# Designing a minibinder against a Demequina endonuclease domain-containing protein

The target is an endonuclease domain-containing protein from Demequina, possibly just one domain of it: MLAWFTEGATSALEVRAKHETFVGTRFKDFEWQAEIPLVRRKVRVDMLHRKAQLVIELDGDAYHSTRTDREADRDRQNALVASGFTVLRFGWHDIVDHPQWCRDQVNNAILHRLSRARSQ

The starting design is a minibinder of 67 residues: GEEYLVTAFLFDEDYNELARSRVRAPSPNVTVTLTYDGREYEITNATYYEEDDGYRAYLMIEPDDAQ

The predicted pose of the binder on its target:
Amino acid sequence: MLAWFTEGATSALEVRAKHETFVGTRFKDFEWQAEIPLVRRKVRVDMLHRKAQLVIELDGDAYHSTRTDREADRDRQNALVASGFTVLRFGWHDIVDHPQWCRDQVNNAILHRLSRARSQ
Amino acid sequence: GEEYLVTAFLFDEDYNELARSRVRAPSPNVTVTLTYDGREYEITNATYYEEDDGYRAYLMIEPDDAQ
Repeated sequence: MLAWFTEGATSALEVRAKHETFVGTRFKDFEWQAEIPLVRRKVRVDMLHRKAQLVIELDGDAYHSTRTDREADRDRQNALVASGFTVLRFGWHDIVDHPQWCRDQVNNAILHRLSRARSQ
Repeated sequence: GEEYLVTAFLFDEDYNELARSRVRAPSPNVTVTLTYDGREYEITNATYYEEDDGYRAYLMIEPDDAQ
């Protein structure tokens, strides 16, 4: 029961983010539930802007993380960062209470990374 | 007093830079007004970027803003 509700809460966060928070032209190039091939592994992420190498993770509930889950999550994020990705994480509080701030942070990250890629 | 250098950028939906403007302000929490193609844009929420050692703010124009 609790595990099922936890999965439902994570789904609700992702549904809200996809259909309410990160909508419109500014977010048109995101892939959802995307796989990224890294050197020795593939990782699946909630949102990927492939051109900007930007990953967005929607962290719905730390309650239900085990130590093993947290260690695997940290290792996955470290692999992404080491491969040149920027990773932003948003929780329930961020998405529900500060949606415009989330939109601004993501939009800034897209444009900042693409502006740097072109000037180098 | 101390001044902050804030660079504001305007982009189109294809990620091309259309314009930029730089201002000096007593706080990085400023609105930068940028004129492009006869229109004014207000760009806010500057963020410090360590790799640039500076404050930057970005805005993408909406494709349907033209009337």

The site combines a helical stretch of the target, from Arg103 to Arg118, with a loop running from Gly24 to Asp29 and the strand residue His49. It presents nonpolar side chains, including Ile110, Leu111 and Leu114, among polar and charged ones. All structures and binding effects described here are predicted by computation, and none has been measured.

Each variant is built from, and compared with, the best design so far, called the baseline. Edits always refer to binder residues.

## 1. Y15R, N16H and N45K

Together, these three loop edits are computed to be strongly unfavorable. In the starting design, binder Tyr15 hydrogen bonds to target Asp29 and His49 and rests against Ile110, Leu111 and Leu114. Binder Asn16 hydrogen bonds to target Arg118, while binder Asn45 bonds to target Asp104 and, through a backbone hydrogen bond, Asn108.

The variant cannot be placed reliably on the target, so its contacts are unknown. Replacing an aromatic ring with a charged group beside nonpolar residues is a plausible cost, but no single edit can be blamed. The starting design remains the baseline.

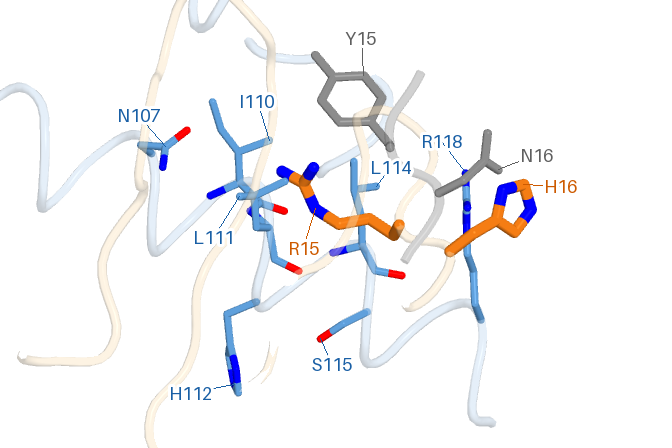
Y15R and N16H, laid onto the earlier design's pose near target Ile110, Leu111, Leu114 and Arg118, with old side chains in gray, new ones in orange and target residues in blue. Each close-up shows one of several predicted models, with close polar atoms joined by dashes; the text follows the consensus of the predictions, so the two can differ.

## 2. N45R, R56Y and Y58S

Predicted affinity is much lower with this combination. Binder Tyr58, on strand 6, lies against target Asn108, Leu111 and His112 and hydrogen bonds to His112 and Ser115. Binder Arg56, on the same strand, only grazes His112 and Ser115, and the Asn45 loop supplies the bonds to Asp104 and Asn108 described above.

No dependable bound arrangement emerges. Serine keeps a hydroxyl but lacks tyrosine's reach and broad face, which may matter, although the other edits could also contribute. None is kept.

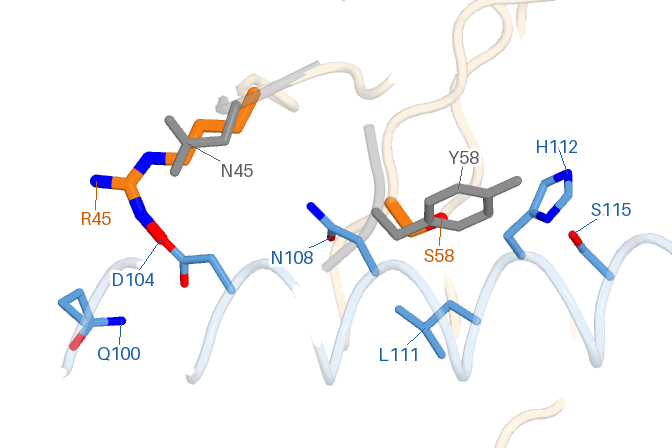
Y58S and N45R, with target Asp104, Asn108, Leu111, His112 and Ser115.

## 3. F11Y

This edit is expected to help. Binder Phe11, on strand 1, contacts target Leu111 and Ser115, whereas Tyr11 contacts only Leu111. The ring is preserved and remains a suitable partner for leucine, but the added hydroxyl makes no evident hydrogen bond to the target. The contacts therefore leave the gain unexplained. F11Y enters the baseline.

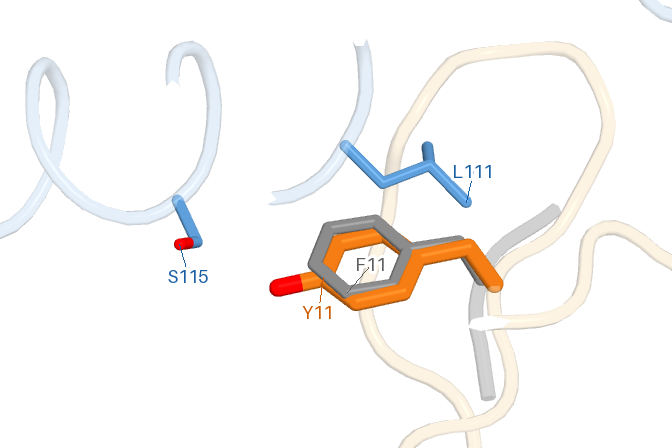
F11Y beside target Leu111 and Ser115.

## 4. D52V

Valine here is expected to hurt considerably. Binder Asp52 sits in a loop and forms a salt bridge with target Arg116. Valine has no charge to offer, and the variant has no convincing modelled pose. Losing the charge pair may be costly in this particular baseline, but that does not establish a general need for aspartate. The edit is set aside.

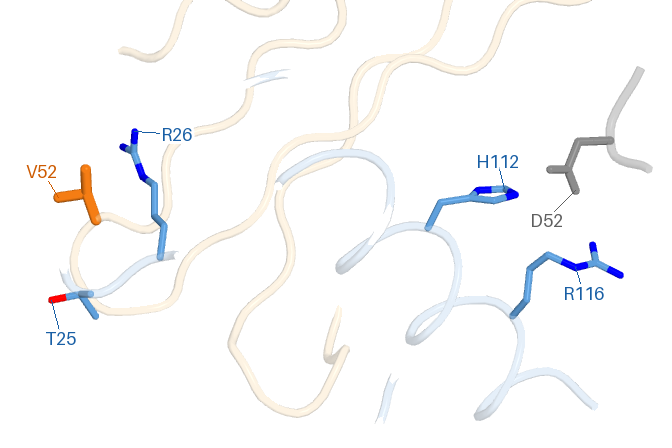
D52V, laid onto the earlier design's pose, with target His112 and Arg116.

## 5. Y15F

Y15F is computed to be highly unfavorable. Phe15 still touches target Leu111 and Leu114 and keeps a backbone hydrogen bond to Arg118, but loses the hydrogen bonds to Asp29 and His49 and the packing against His49 and Ile110. Nearby, binder Glu13 loses its backbone hydrogen bond to target Lys28, while binder Asp14 gains one to Arg118.

Since the two side chains differ only by a hydroxyl, that group probably anchors the ring, linking polar partners to the neighboring nonpolar patch. Tyr15 stays.

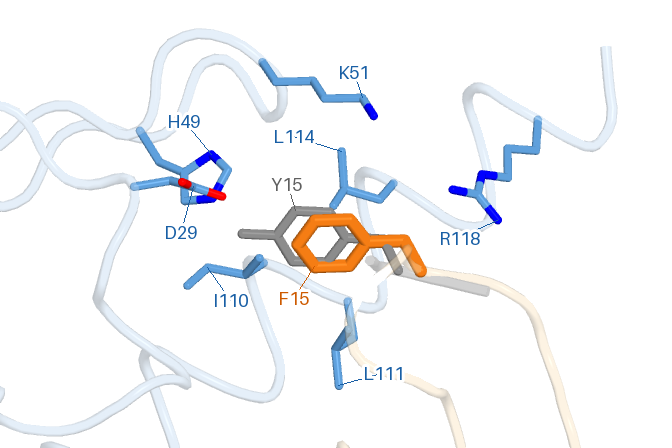
Y15F among target Asp29, His49, Ile110, Leu111, Leu114 and Arg118.

## 6. E51D

Predicted affinity is essentially unchanged by E51D. Binder Glu51, in a loop, hydrogen bonds to target His112 and lies against Arg116. The shorter Asp51 instead forms a salt bridge with Arg116.

Elsewhere, binder Asp14 pairs with target Lys28, and binder Thr47 gains hydrogen bonds to Gln105 and Asn108. Binder Asn45 loses target Asp104, and binder Tyr15 loses Leu111. These exchanges may cancel, and either acid appears to suit this basic part of the helix. The baseline keeps Glu51.

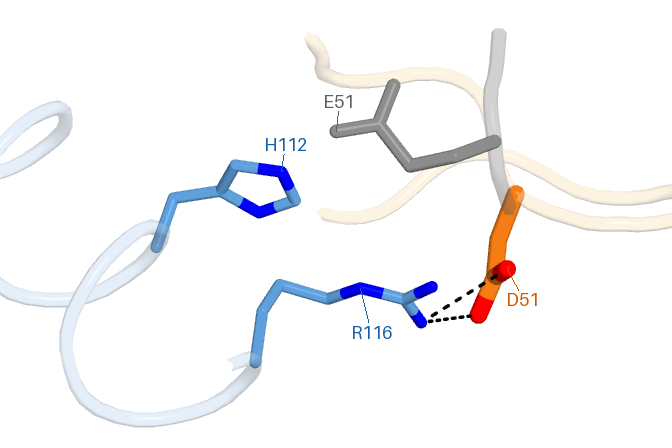
E51D with target His112 and Arg116.

## 7. T47Q, D52V and E62D

As a group, these edits are computed to be favorable. On strand 5, binder Thr47 hardly reaches target Asn108, while the longer Gln47 hydrogen bonds to Gln105. In a loop, binder Glu62 has only marginal contact with target Arg26 in the baseline, while Asp62 lies against it and forms a salt bridge. Binder Val52 gives up the bridge to Arg116 and merely brushes His112, and binder Tyr58 loses backbone hydrogen bonds to Asn107 and Asn108.

D52V was expected to hurt badly on its own, so its effect evidently depends on context. The new polar contacts may compensate for it, though no edit can be credited separately. All three join the baseline.

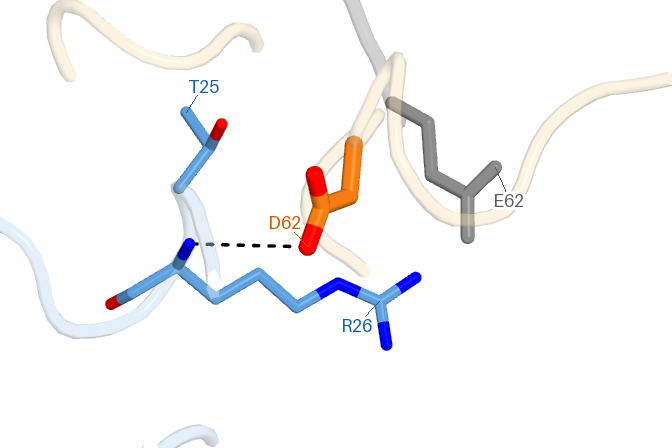
E62D near target Thr25 and Arg26.

## 8. Y49V

Predicted affinity falls with Y49V. Binder Tyr49, on strand 5, lies against target His112, which the smaller valine scarcely reaches. Binder Gln47 and Tyr58 also lose their hydrogen bonds to target Gln105 and His112, respectively, and binder Glu51 loses its packing on Arg116.

New contacts form between binder Asp14 and target Lys28, binder Tyr58 and target Ser115, and binder Met60 and target Asn107, but apparently do not compensate. A broad ring seems better able to cover the histidine, and Tyr49 is retained.

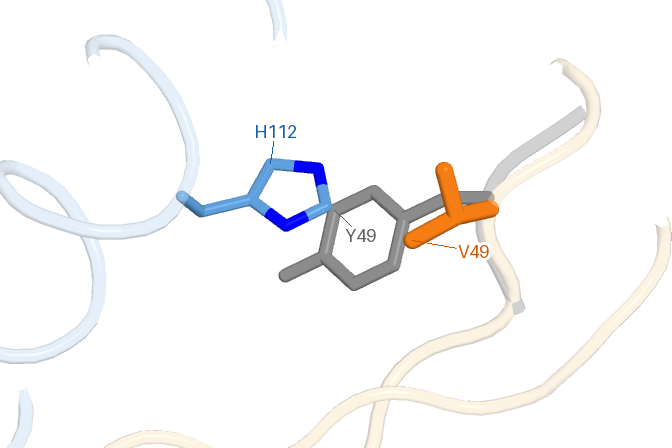
Y49V beside target His112, with the old binder laid onto the new pose.

## 9. Y49S

Serine at this position is also expected to hurt. Like valine, it makes only glancing contact with target His112. Binder Gln47 and Tyr58 lose the same hydrogen bonds, and binder Asp14, Tyr58 and Met60 gain the same contacts.

A small polar residue and a small nonpolar one thus behave alike, suggesting that the size and shape of the ring matter here. The baseline is unchanged.

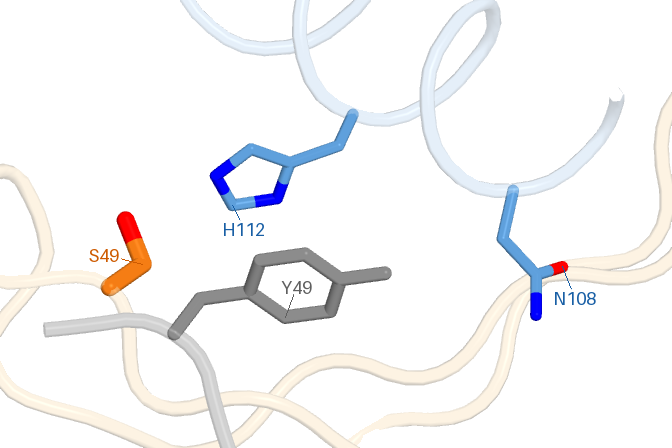
Y49S with target Asn108 and His112.

## 10. D65E

This edit is computed to be neutral. Neither Asp65 nor Glu65, in a loop near the binder's C terminus, holds a persistent contact with the target. Lengthening the side chain while preserving its charge probably changes little at such a position. Asp65 remains.

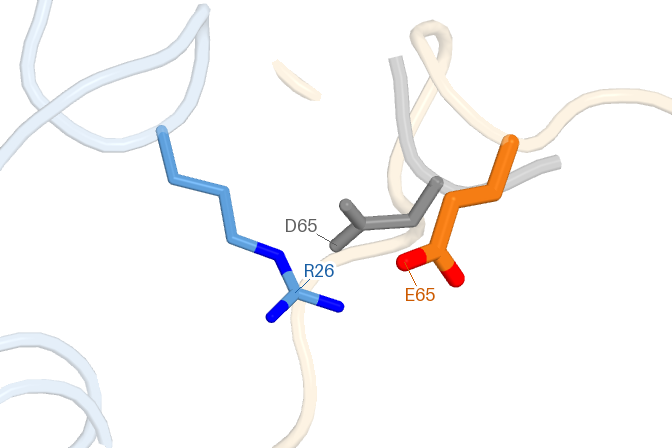
D65E, shown with target Arg26.

## 11. Y49V, L59A and M60A

These edits together are expected to hurt severely. Besides removing the binder ring that covers target His112, they shorten two residues on strand 6. Binder Leu59 only skims target Arg26 and Leu111, but binder Met60 lies against both and makes a backbone hydrogen bond to Arg26.

The model finds no reliable pose. The predicted loss exceeds that of Y49V alone, so the alanines appear to add a cost, perhaps through lost packing or a less stable binder fold. Their separate effects are unknown, and all three edits are discarded.

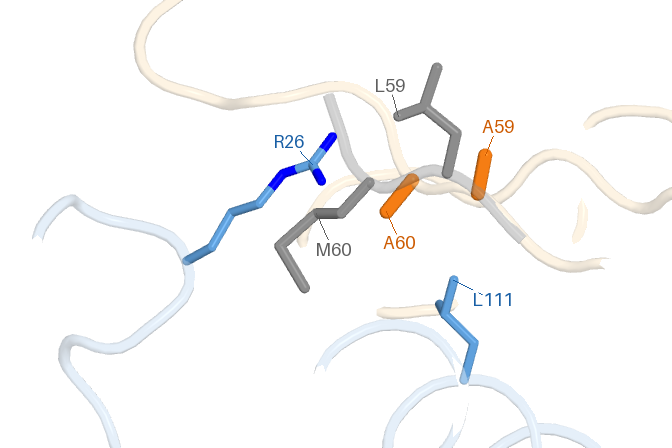
M60A and L59A with target Arg26 and Leu111.

## 12. E13A

Predicted affinity is higher with E13A. Binder Glu13, in a loop, touches target Thr25 and makes a backbone hydrogen bond to Lys28. Alanine gives up the Thr25 contact but preserves the backbone bond. Binder Asp14 gains a salt bridge to Lys28, and binder Met60 gains packing on Asn107.

Trimming the side chain may let the loop settle more comfortably. However, both new contacts also appeared in the unfavorable Y49V and Y49S variants, so they do not guarantee a gain. E13A is carried forward.

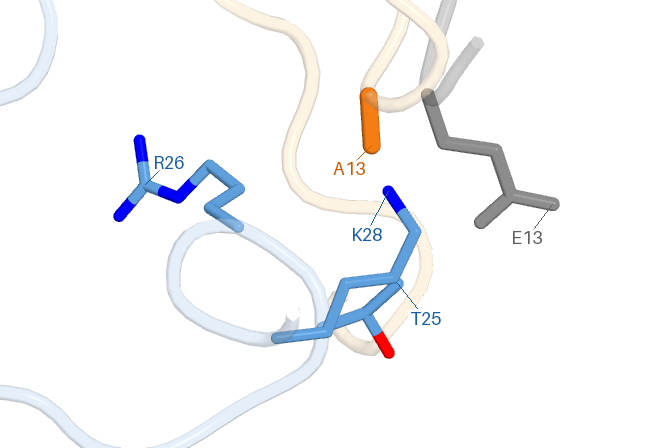
E13A beside target Thr25, Arg26 and Lys28.

## 13. R56T

R56T is computed to be very unfavorable. Binder Arg56 makes only fleeting contact with target His112 and Ser115, and Thr56 makes no lasting contact at all. So small a change at the interface does not explain so large an effect. Arginine might support the binder's own structure, but this is conjecture. Arg56 stays.

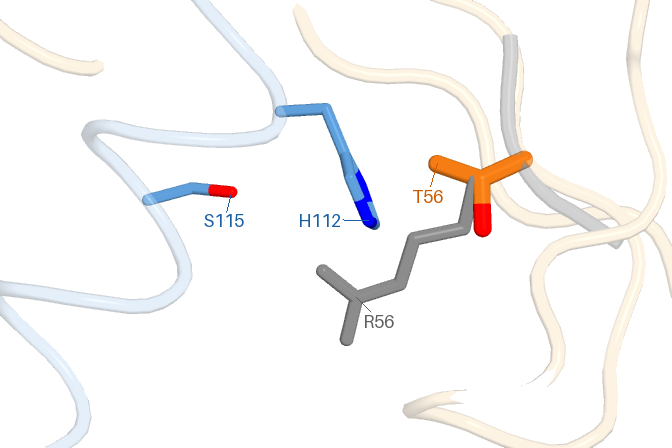
R56T near target His112 and Ser115.

## 14. Y11H

Histidine lowers predicted affinity sharply. Like Tyr11, binder His11 contacts target Leu111. Binder Asp14 loses its bridge to Lys28 and binder Met60 loses Asn107, while binder Tyr15 regains Leu111 and binder Asn45 regains Asp104.

The smaller, more polar ring may be a poorer partner for leucine, although the contacts alone do not account for the size of the drop. The baseline keeps Tyr11.

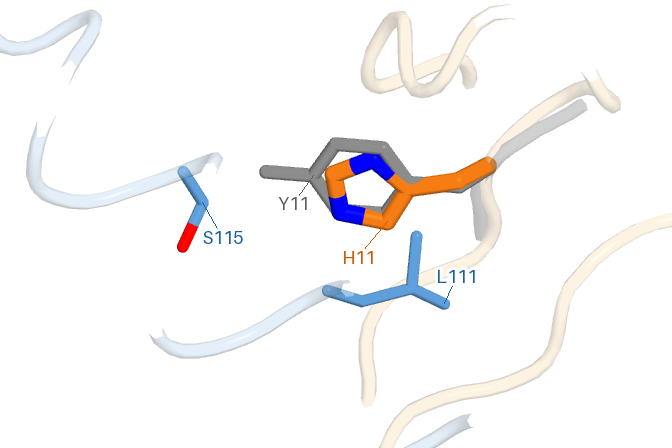
Y11H with target Leu111 and Ser115.

## 15. Y11F, Y49F and M60S

This set is expected to hurt greatly. Both binder rings retain their partners: Phe11 touches target Leu111 and now Ser115, and Phe49 lies against His112. Binder Ser60 keeps the backbone bond to Arg26 and the contact with Leu111, and adds a hydrogen bond to Arg26, but loses methionine's packing on Arg26 and Asn107.

Binder Ala13 and Asp14 both lose their hold on target Lys28, while binder Tyr15 and Asn45 regain Leu111 and Asp104, respectively. Losing methionine's bulk is a plausible cause, but this variant does not isolate it. None of the edits is adopted.

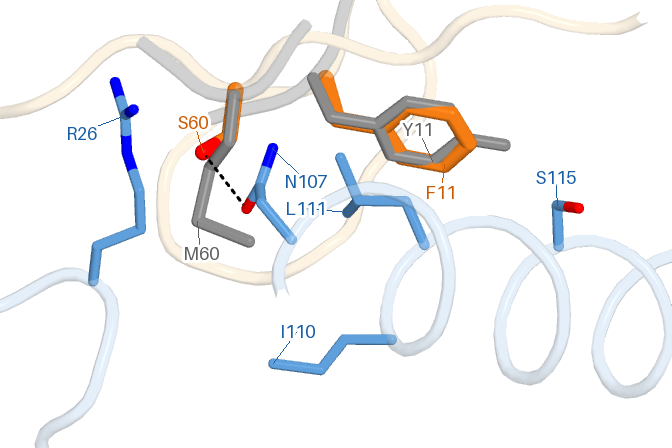
M60S and Y11F with target Arg26, Asn107, Leu111 and Ser115.

## 16. Y11Q, N16Y and M60Q

Predicted affinity is far lower for this variant. In the baseline, binder Tyr11 and Met60 both contact target Leu111, Met60 also meets Arg26 and Asn107, and binder Asn16 only grazes Arg118.

The edited binder has no trustworthy pose. Placing polar amides around a leucine may be unfavorable, though the bulky Tyr16 could also interfere. The baseline stands.

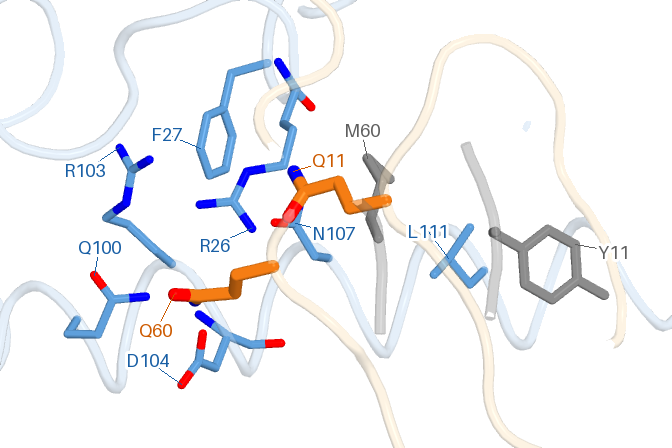
M60Q and Y11Q, laid onto the earlier design's pose, with target Arg26, Asn107 and Leu111.

## 17. Y11D, D14H and Y15F

The combination is computed to be strongly unfavorable. It puts a charge where binder Tyr11 meets target Leu111, removes the acid that pairs with target Lys28, and deletes the hydroxyl that bonds to target Asp29 and His49.

The resulting pose is too uncertain to interpret. Y15F alone carried a large predicted penalty in an earlier baseline, so little can be concluded about the other edits. All are dropped.

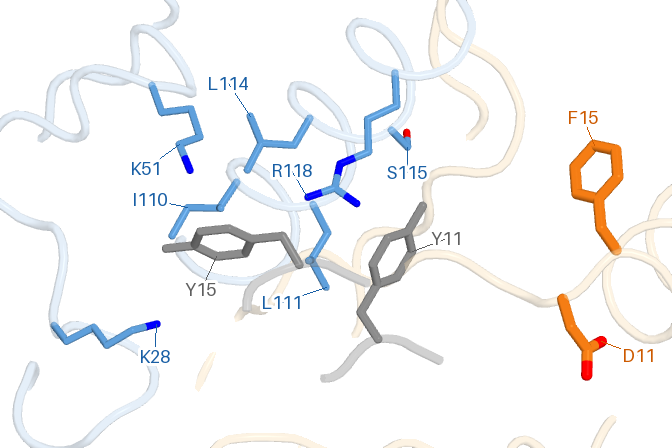
Y15F and Y11D, laid onto the earlier design's pose, with target Lys28, Ile110, Leu111, Leu114 and Arg118.

## 18. Y11F

Restoring phenylalanine leaves predicted affinity about the same. Binder Phe11 contacts target Leu111 just as tyrosine does, and binder Tyr15 gains packing on Asp29. The earlier advantage of tyrosine therefore seems to depend on the surrounding sequence. This result also points toward Y49F or M60S as the source of the loss in variant 15. Tyr11 is retained.

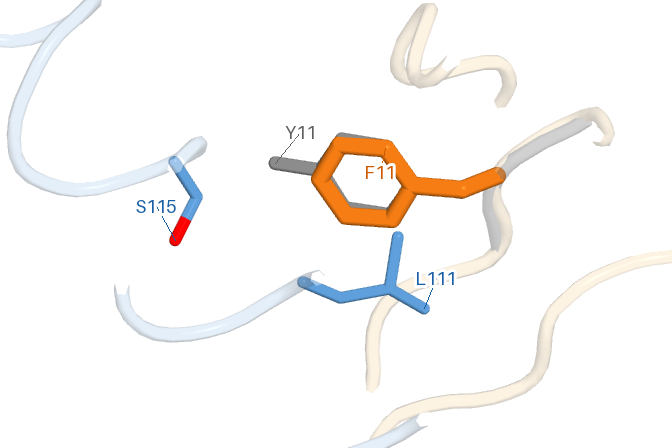
Y11F beside target Leu111 and Ser115.

## The final design and what the target wants

The best design is variant 12, which carries F11Y, E13A, T47Q, D52V and E62D. Its modelled interface is confident, and its predicted affinity is much higher than that of the starting design.

Final sequence: GEEYLVTAFLYDADYNELARSRVRAPSPNVTVTLTYDGREYEITNAQYYEEVDGYRAYLMIDPDDAQ

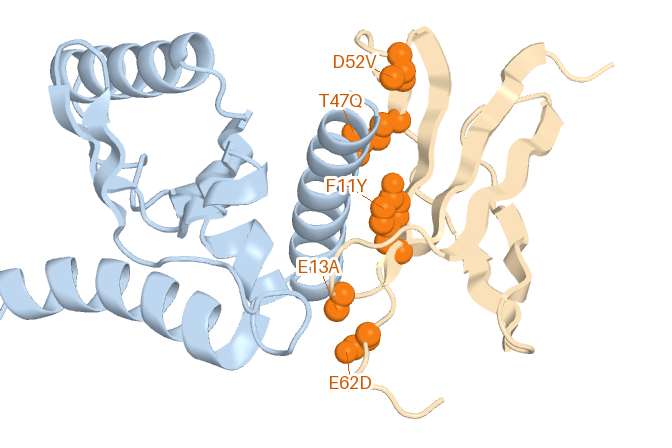
The final complex, with the target in pale blue, the binder in pale orange and side chains that differ from the start as orange spheres.

The predictions favor large side chains against the target helix. Binder position 15 calls for tyrosine, whose ring meets target Ile110 and Leu114 while its hydroxyl bonds to Asp29 and His49. Position 11 suits tyrosine or phenylalanine against target Leu111, and position 49 prefers tyrosine to small residues against target His112. Binder Tyr58 and Met60 complete the packing around Leu111 and appear worth preserving, although they were changed only alongside other edits.

Around this core, the favored design supplies polar partners. Binder Asp14 and Asp62 pair with target Lys28 and Arg26, and binder Gln47 bonds to target Gln105. Either acid is tolerated at binder position 51, near target Arg116. Alanine is preferred to glutamate at binder position 13, where the backbone bond to target Lys28 survives, and binder Pro63 and Asp64 engage target Thr25.

The predictions argue against removing the hydroxyl of binder Tyr15, shrinking Tyr49, or putting histidine at position 11. They also advise caution with binder Arg56, which matters more than its contacts suggest, and with valine at position 52, which is tolerated only in the company of other edits.